The target is TsaE, a tRNA threonylcarbamoyladenosine biosynthesis protein from Flavobacteriaceae.

Target sequence: MFKYHLSEVKDIAEKLIQKVSSNVLLFDGSMGSGKTTLIKAIVKCLGSEDEVSSPTFSIVNEYQIANGQKVYHFDLYRLESLREALDFGIEDYLSSGSWCLIEWPDILKDYLDTDYDVIELNINEDQSRSLKLKFNQHNNTPNHVL

Starting minibinder sequence: MADVLAVIRPIEPDLPRFNVFTFIKQGGRRQLYLERADLPPPLDEANAELYEREARRLARRHVGPGVPIRLRVRLVR

Here is the predicted structure of the unmutated complex.
Amino acid sequence: MFKYHLSEVKDIAEKLIQKVSSNVLLFDGSMGSGKTTLIKAIVKCLGSEDEVSSPTFSIVNEYQIANGQKVYHFDLYRLESLREALDFGIEDYLSSGSWCLIEWPDILKDYLDTDYDVIELNINEDQSRSLKLKFNQHNNTPNHVL
Amino acid sequence: MADVLAVIRPIEPDLPRFNVFTFIKQGGRRQLYLERADLPPPLDEANAELYEREARRLARRHVGPGVPIRLRVRLVR
């Protein structure tokens, strides 16, 4: 578990990338918990020079990193069903081997049959964030290592 | 120039409301948007100009003014 202020988010993103066990990361947290800020920091730490400050709201943003690898940032807040995710082809993204960073993942949780990690964010009384990293492996029951 | 693929899918049979998935490639970046549109059911290729006009209107919201759009529309029944 990490505790940090949003000003430290770059350092947290670097540490988190080194500790995750999957390229599919689900981000749990209330609105305003800092999920998007952390995701932007992760995208930069993975080596993307693409602009991540666009004000346009989208379901999927694609970012380029080295050697044909990509980072896909999903925001599923506006989806009403798993069917809509399947309709835009989320299975192709999840099976691509690229990074998948998923906000508002609830519609996927009963569907996912791949390994993934869950990043749980909470806001503390002093405005800091608490981050828990949970591993979800089909054949393992991982301990919390953060 | 923005390359746009609009995929139009029914939400429910016989209702005038459809999901429009707008895939945009612009400046080396790719983004996907979902919007809902009112269109006459069922989808009919004879109404291609209607679908193209609606798809272009929705895509314009994300591409921005003054940028040419190269549009393709795919109807899924």

Nothing here rests on binding measurements: every structure and every outcome is a prediction.

What happens if R9E reverses a charge on the binder's first strand? The design ranks worse. Arg9 forms a salt bridge with the target's Asp87, whereas Glu9 sets one negative charge beside another. Repulsion probably outweighs a new salt bridge between binder Arg17 and target Glu80, and the starting design remains the incumbent.

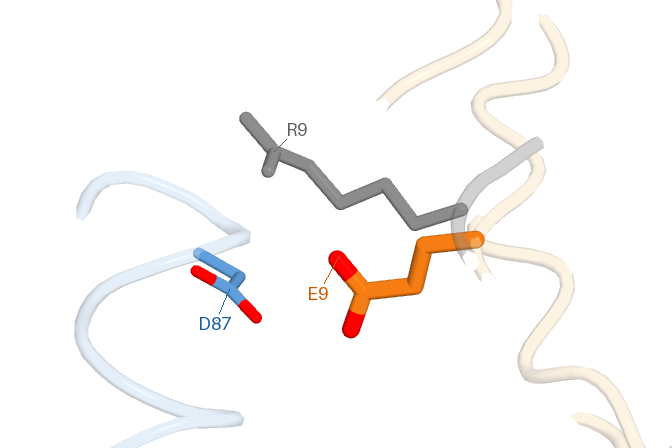
R9E beside target Asp87, with the old side chain gray, the new one orange and target residues blue. In every panel, a dashed line is a polar contact in that particular model; the text follows the consensus of the predictions, so the two can differ.

How does Q31T, on the third strand, fare? It ranks about level and is not kept. Gln31 hydrogen-bonds to target Asn61, while the shorter threonine only grazes that residue, Ser58 and Val60. Either the bond is worth little, or new packing between binder Phe23 and target Phe88 makes up for it.

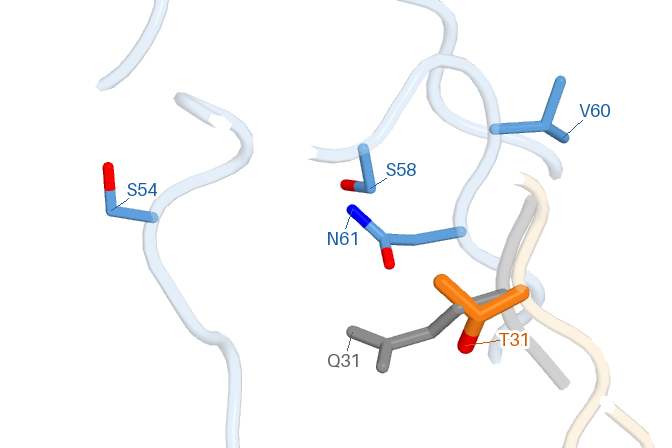
Q31T with target Ser54, Ser58, Val60 and Asn61.

On the second strand, what comes of trading an aromatic ring for a branched side chain with F21L? This trial ranks worse. Phe21 rests against the target's Asp87 and Phe88, and with leucine the binder cannot be placed reliably. Hydrophobicity alone seems insufficient here; a broad, flat surface may be needed.

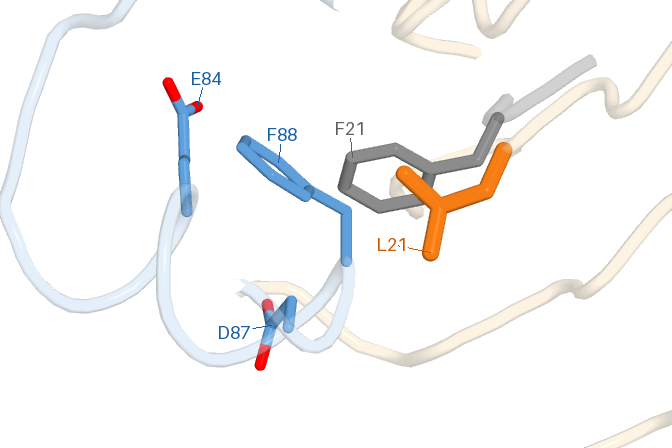
F21L with target Glu84, Asp87 and Phe88.

What about Y33R, on the third strand? The result ranks far worse. Tyr33 lies against target Thr56, Phe57 and Ser58, but the arginine variant yields no trustworthy complex. A flexible, charged side chain is plausibly a poor substitute for a ring on this uncharged patch.

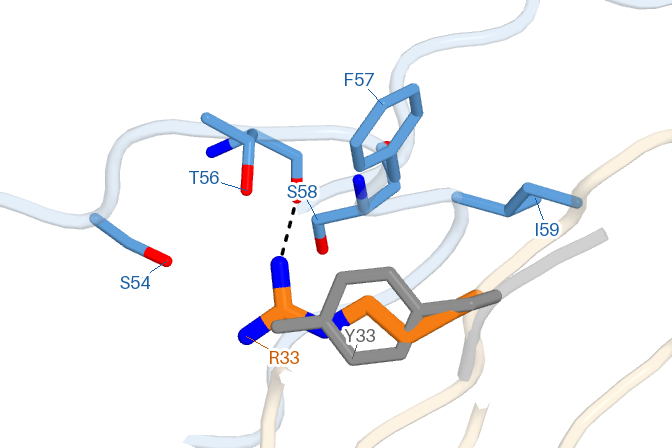
Y33R with target Ser54, Thr56, Phe57, Ser58 and Ile59.

Where does the second-strand swap F23M land? Roughly even with the incumbent, which stays. Phe23 only brushes target Phe88 and Tyr93, and methionine still brushes Tyr93. With contact this light, another sizeable nonpolar side chain apparently serves equally well.

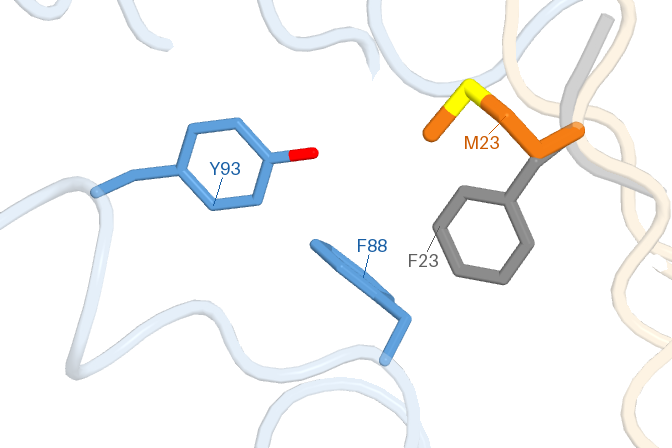
F23M near target Phe88 and Tyr93.

Suppose R30F puts a ring on the third strand: what follows? The ranking hardly moves, so Arg30 stays. Phenylalanine preserves the packing and backbone hydrogen bond with target Glu62, adds contact with target Val60 and Tyr93, and removes a positive charge near target Lys70. These contacts look favorable and do not explain the tie.

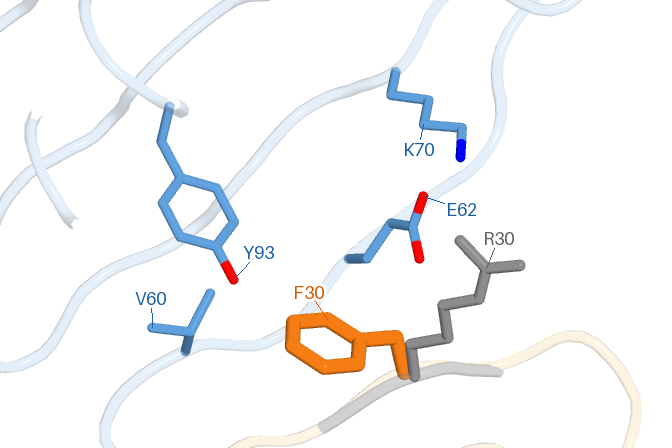
R30F with target Val60, Glu62, Lys70 and Tyr93.

What if Q31N keeps the third strand's amide but shortens it by one carbon? The design ranks better and becomes the incumbent. Where Gln31 hydrogen-bonds to target Asn61, Asn31 bonds to the backbone of target Glu62. Binder Phe21 gains packing against target Ile59 and Glu84, and binder Phe23 against target Phe88, although binder Arg30 loses its hold on Glu62 and its proximity to target Lys70. Since threonine makes no difference here, the benefit may come from a short amide that lets the binder settle differently.

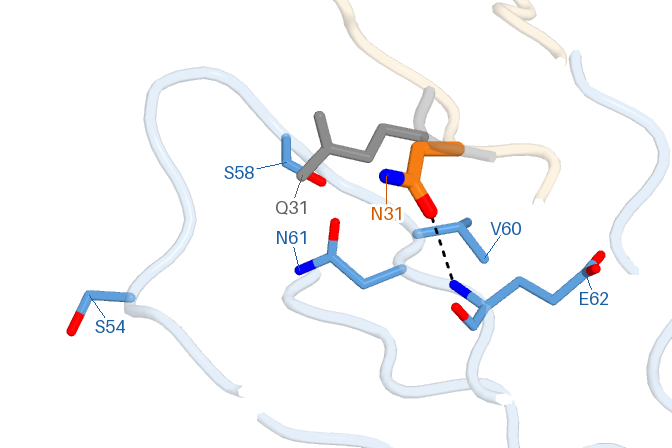
Q31N with target Ser54, Ser58, Val60, Asn61 and Glu62.

With Asn31 in place, how does R9Y do on the first strand? It ranks far worse. Tyrosine lacks the charge for Arg9's salt bridge to target Asp87, and the binder's position becomes uncertain. Together with the glutamate trial, this suggests that the positive charge matters.

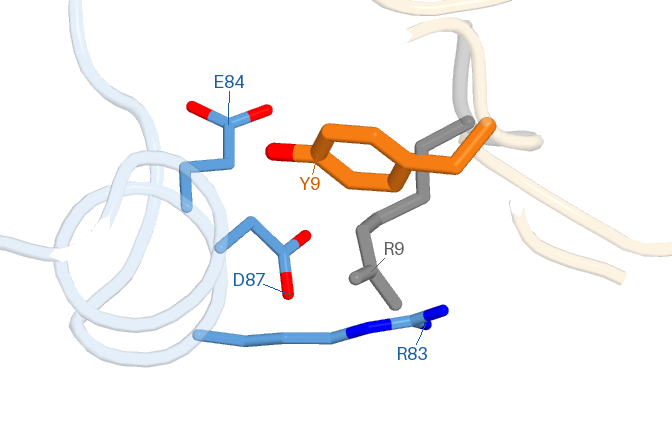
R9Y laid onto the earlier design's pose, with target Arg83, Glu84 and Asp87.

What does a smaller second-strand side chain do in F23V? The ranking is far worse. Valine gives up Phe23's packing against target Phe88 and finds no lasting partner. Also lost are binder Phe21's contact with target Glu84, binder Arg29's salt bridge to target Asp50 and binder Asn31's bond to target Glu62, though binder Arg30 regains its backbone bond. Valine may lack the reach of phenylalanine or methionine, bearing in mind that the methionine trial predates Asn31.

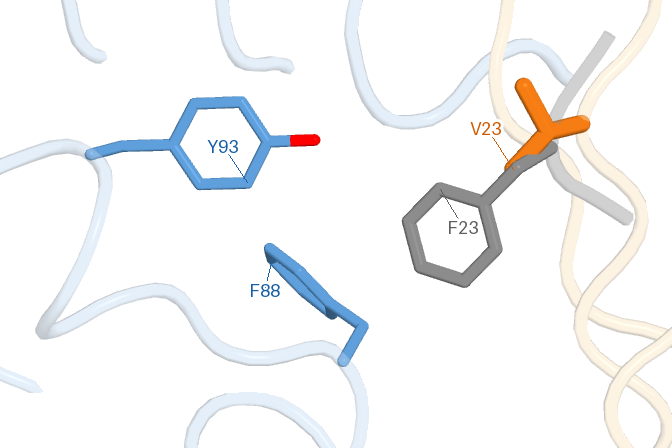
F23V near target Phe88 and Tyr93.

And if F21W enlarges a ring on the same strand? This design ranks better, so the incumbent now carries both Asn31 and Trp21. Tryptophan keeps Phe21's contacts with target Glu84 and Phe88, leaves Ile59 and Asp87, and reaches Leu79. Its wider ring probably covers the nonpolar Leu79 and Phe88 well enough to offset binder Tyr33 and Leu34 losing contacts with target Phe57. That reading also fits the poorer showing of the smaller leucine.

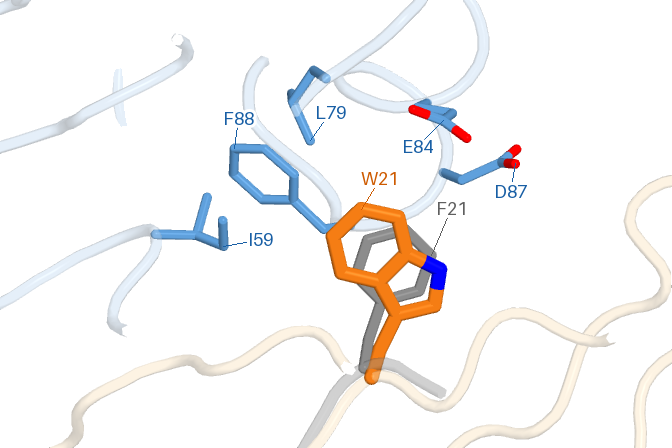
F21W with target Ile59, Leu79, Glu84, Asp87 and Phe88.

What is the effect of adding a positive charge to the second strand with Q26R? The variant ranks worse. Neither glutamine nor arginine touches the target consistently here, so the contacts offer no explanation.

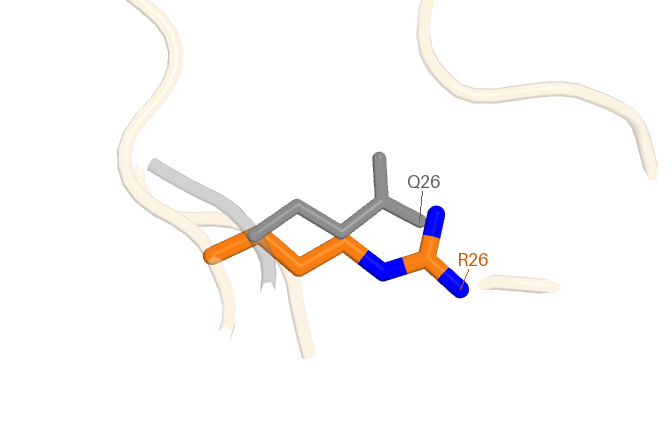
Q26R, with no target residue close enough to draw.

How about shortening a third-strand acid with E35D? That ranks worse as well. Both acids merely skim target Arg78, while the variant gains a salt bridge from binder Arg30 to target Glu62 and packing of binder Tyr33 against target Phe57. The decline is unexplained, and shows that added contacts need not improve a design.

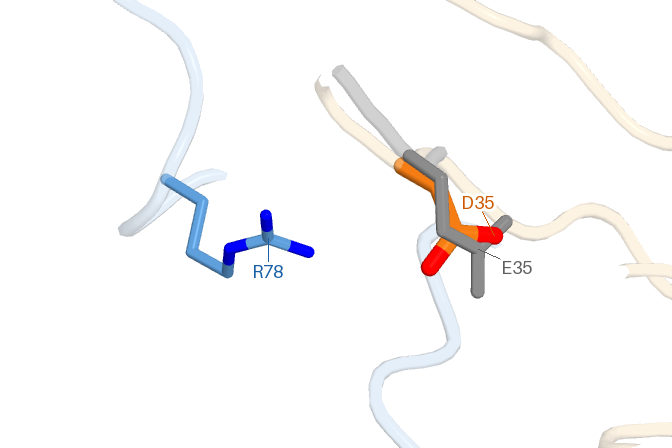
E35D beside target Arg78.

How does the first-strand swap R9Y fare now that Trp21 is present? Again it ranks far worse. The incumbent's Arg9 still pairs with target Asp87, and with tyrosine no dependable arrangement emerges. The tryptophan apparently cannot compensate for losing that charge pair.

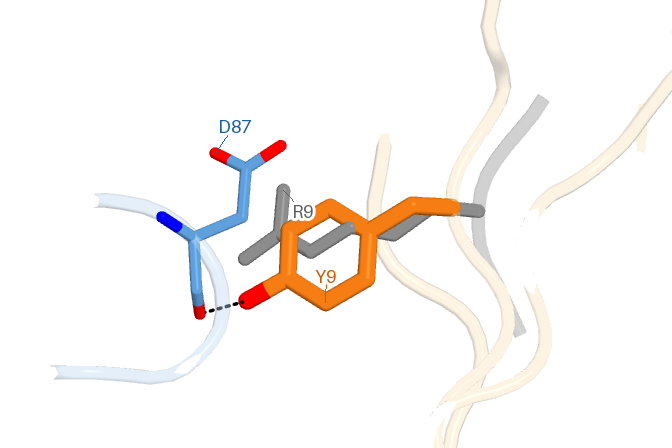
R9Y beside target Asp87.

What happens when P13E replaces a proline in a binder loop? A worse ranking follows. Neither residue keeps contact with the target, and binder Tyr33 even regains target Phe57. Proline's stiffness might help shape the loop, but the contacts do not settle the matter.

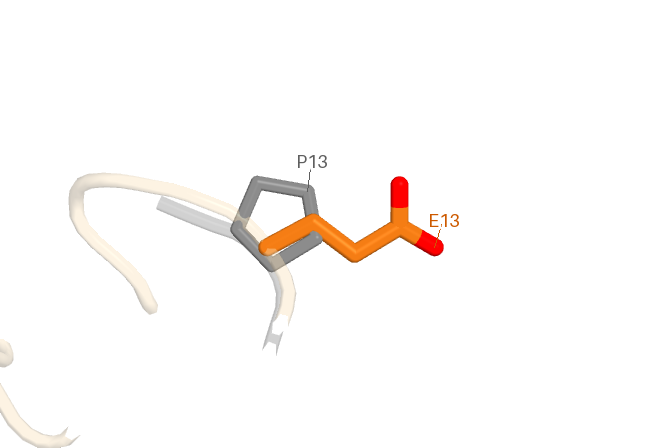
P13E, with no target residue near enough to show.

What does a polar ring do on the second strand in F23H? It ranks worse than the incumbent. Histidine does not sustain Phe23's packing against target Phe88, and binder Asn31 lets go of target Asn61 and Glu62 as binder Arg30 returns to Glu62. The echo of the valine trial suggests that nonpolar bulk at position 23 helps keep Asn31 in place.

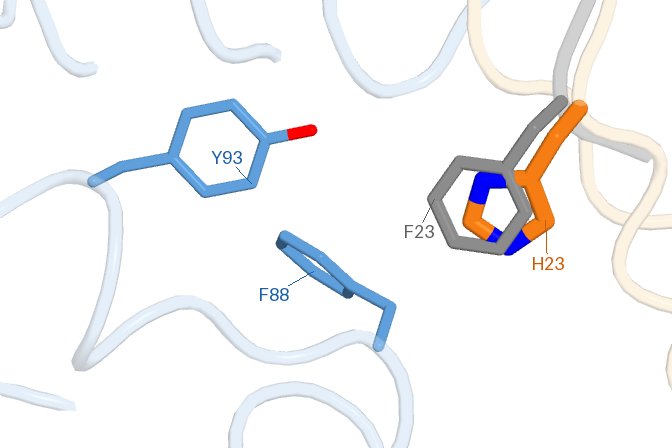
F23H near target Phe88 and Tyr93.

What if G27N gives a loop glycine a side chain? The ranking is essentially unchanged, and the swap is left behind. Neither residue engages the target steadily, which is consistent with a tolerant position.

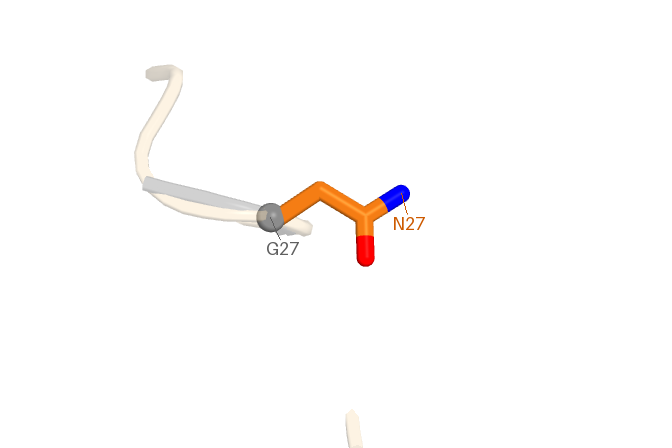
G27N, with no target residue within drawing range.

The best design overall carries Q31N and F21W, ranks far better than the start, and has a confidently predicted interface.

Final sequence: MADVLAVIRPIEPDLPRFNVWTFIKQGGRRNLYLERADLPPPLDEANAELYEREARRLARRHVGPGVPIRLRVRLVR

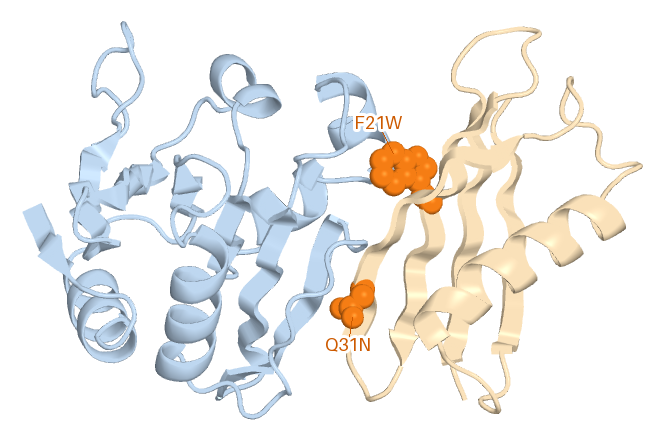
The whole final complex, with the target pale blue, the binder pale orange and the changed side chains, Trp21 and Asn31, as orange spheres.

So what does this target want from a binder? The predictions favor a strand paired with the target's own, with binder Leu32 making backbone hydrogen bonds to target Ile59 and Val60. On either side, they prefer a short amide at binder position 31, bonded to the backbone of target Glu62, and tyrosine over arginine at 33, against target Ser58. Around target Phe88 they favor large hydrophobic side chains: tryptophan at binder position 21, which also reaches target Leu79, and phenylalanine at 23.

The target's acids are met by positive charge, most clearly binder Arg9 opposite Asp87. Binder Arg29 and Arg36 form modelled salt bridges with target Asp50 and Glu84, respectively, though like Leu32 they are never swapped.

The predictions argue against an acid or tyrosine at binder position 9, leucine at 21, and valine or histidine at 23. They also counsel care at binder Pro13, Gln26 and Glu35, where the swaps tried rank worse despite little or no contact with the target.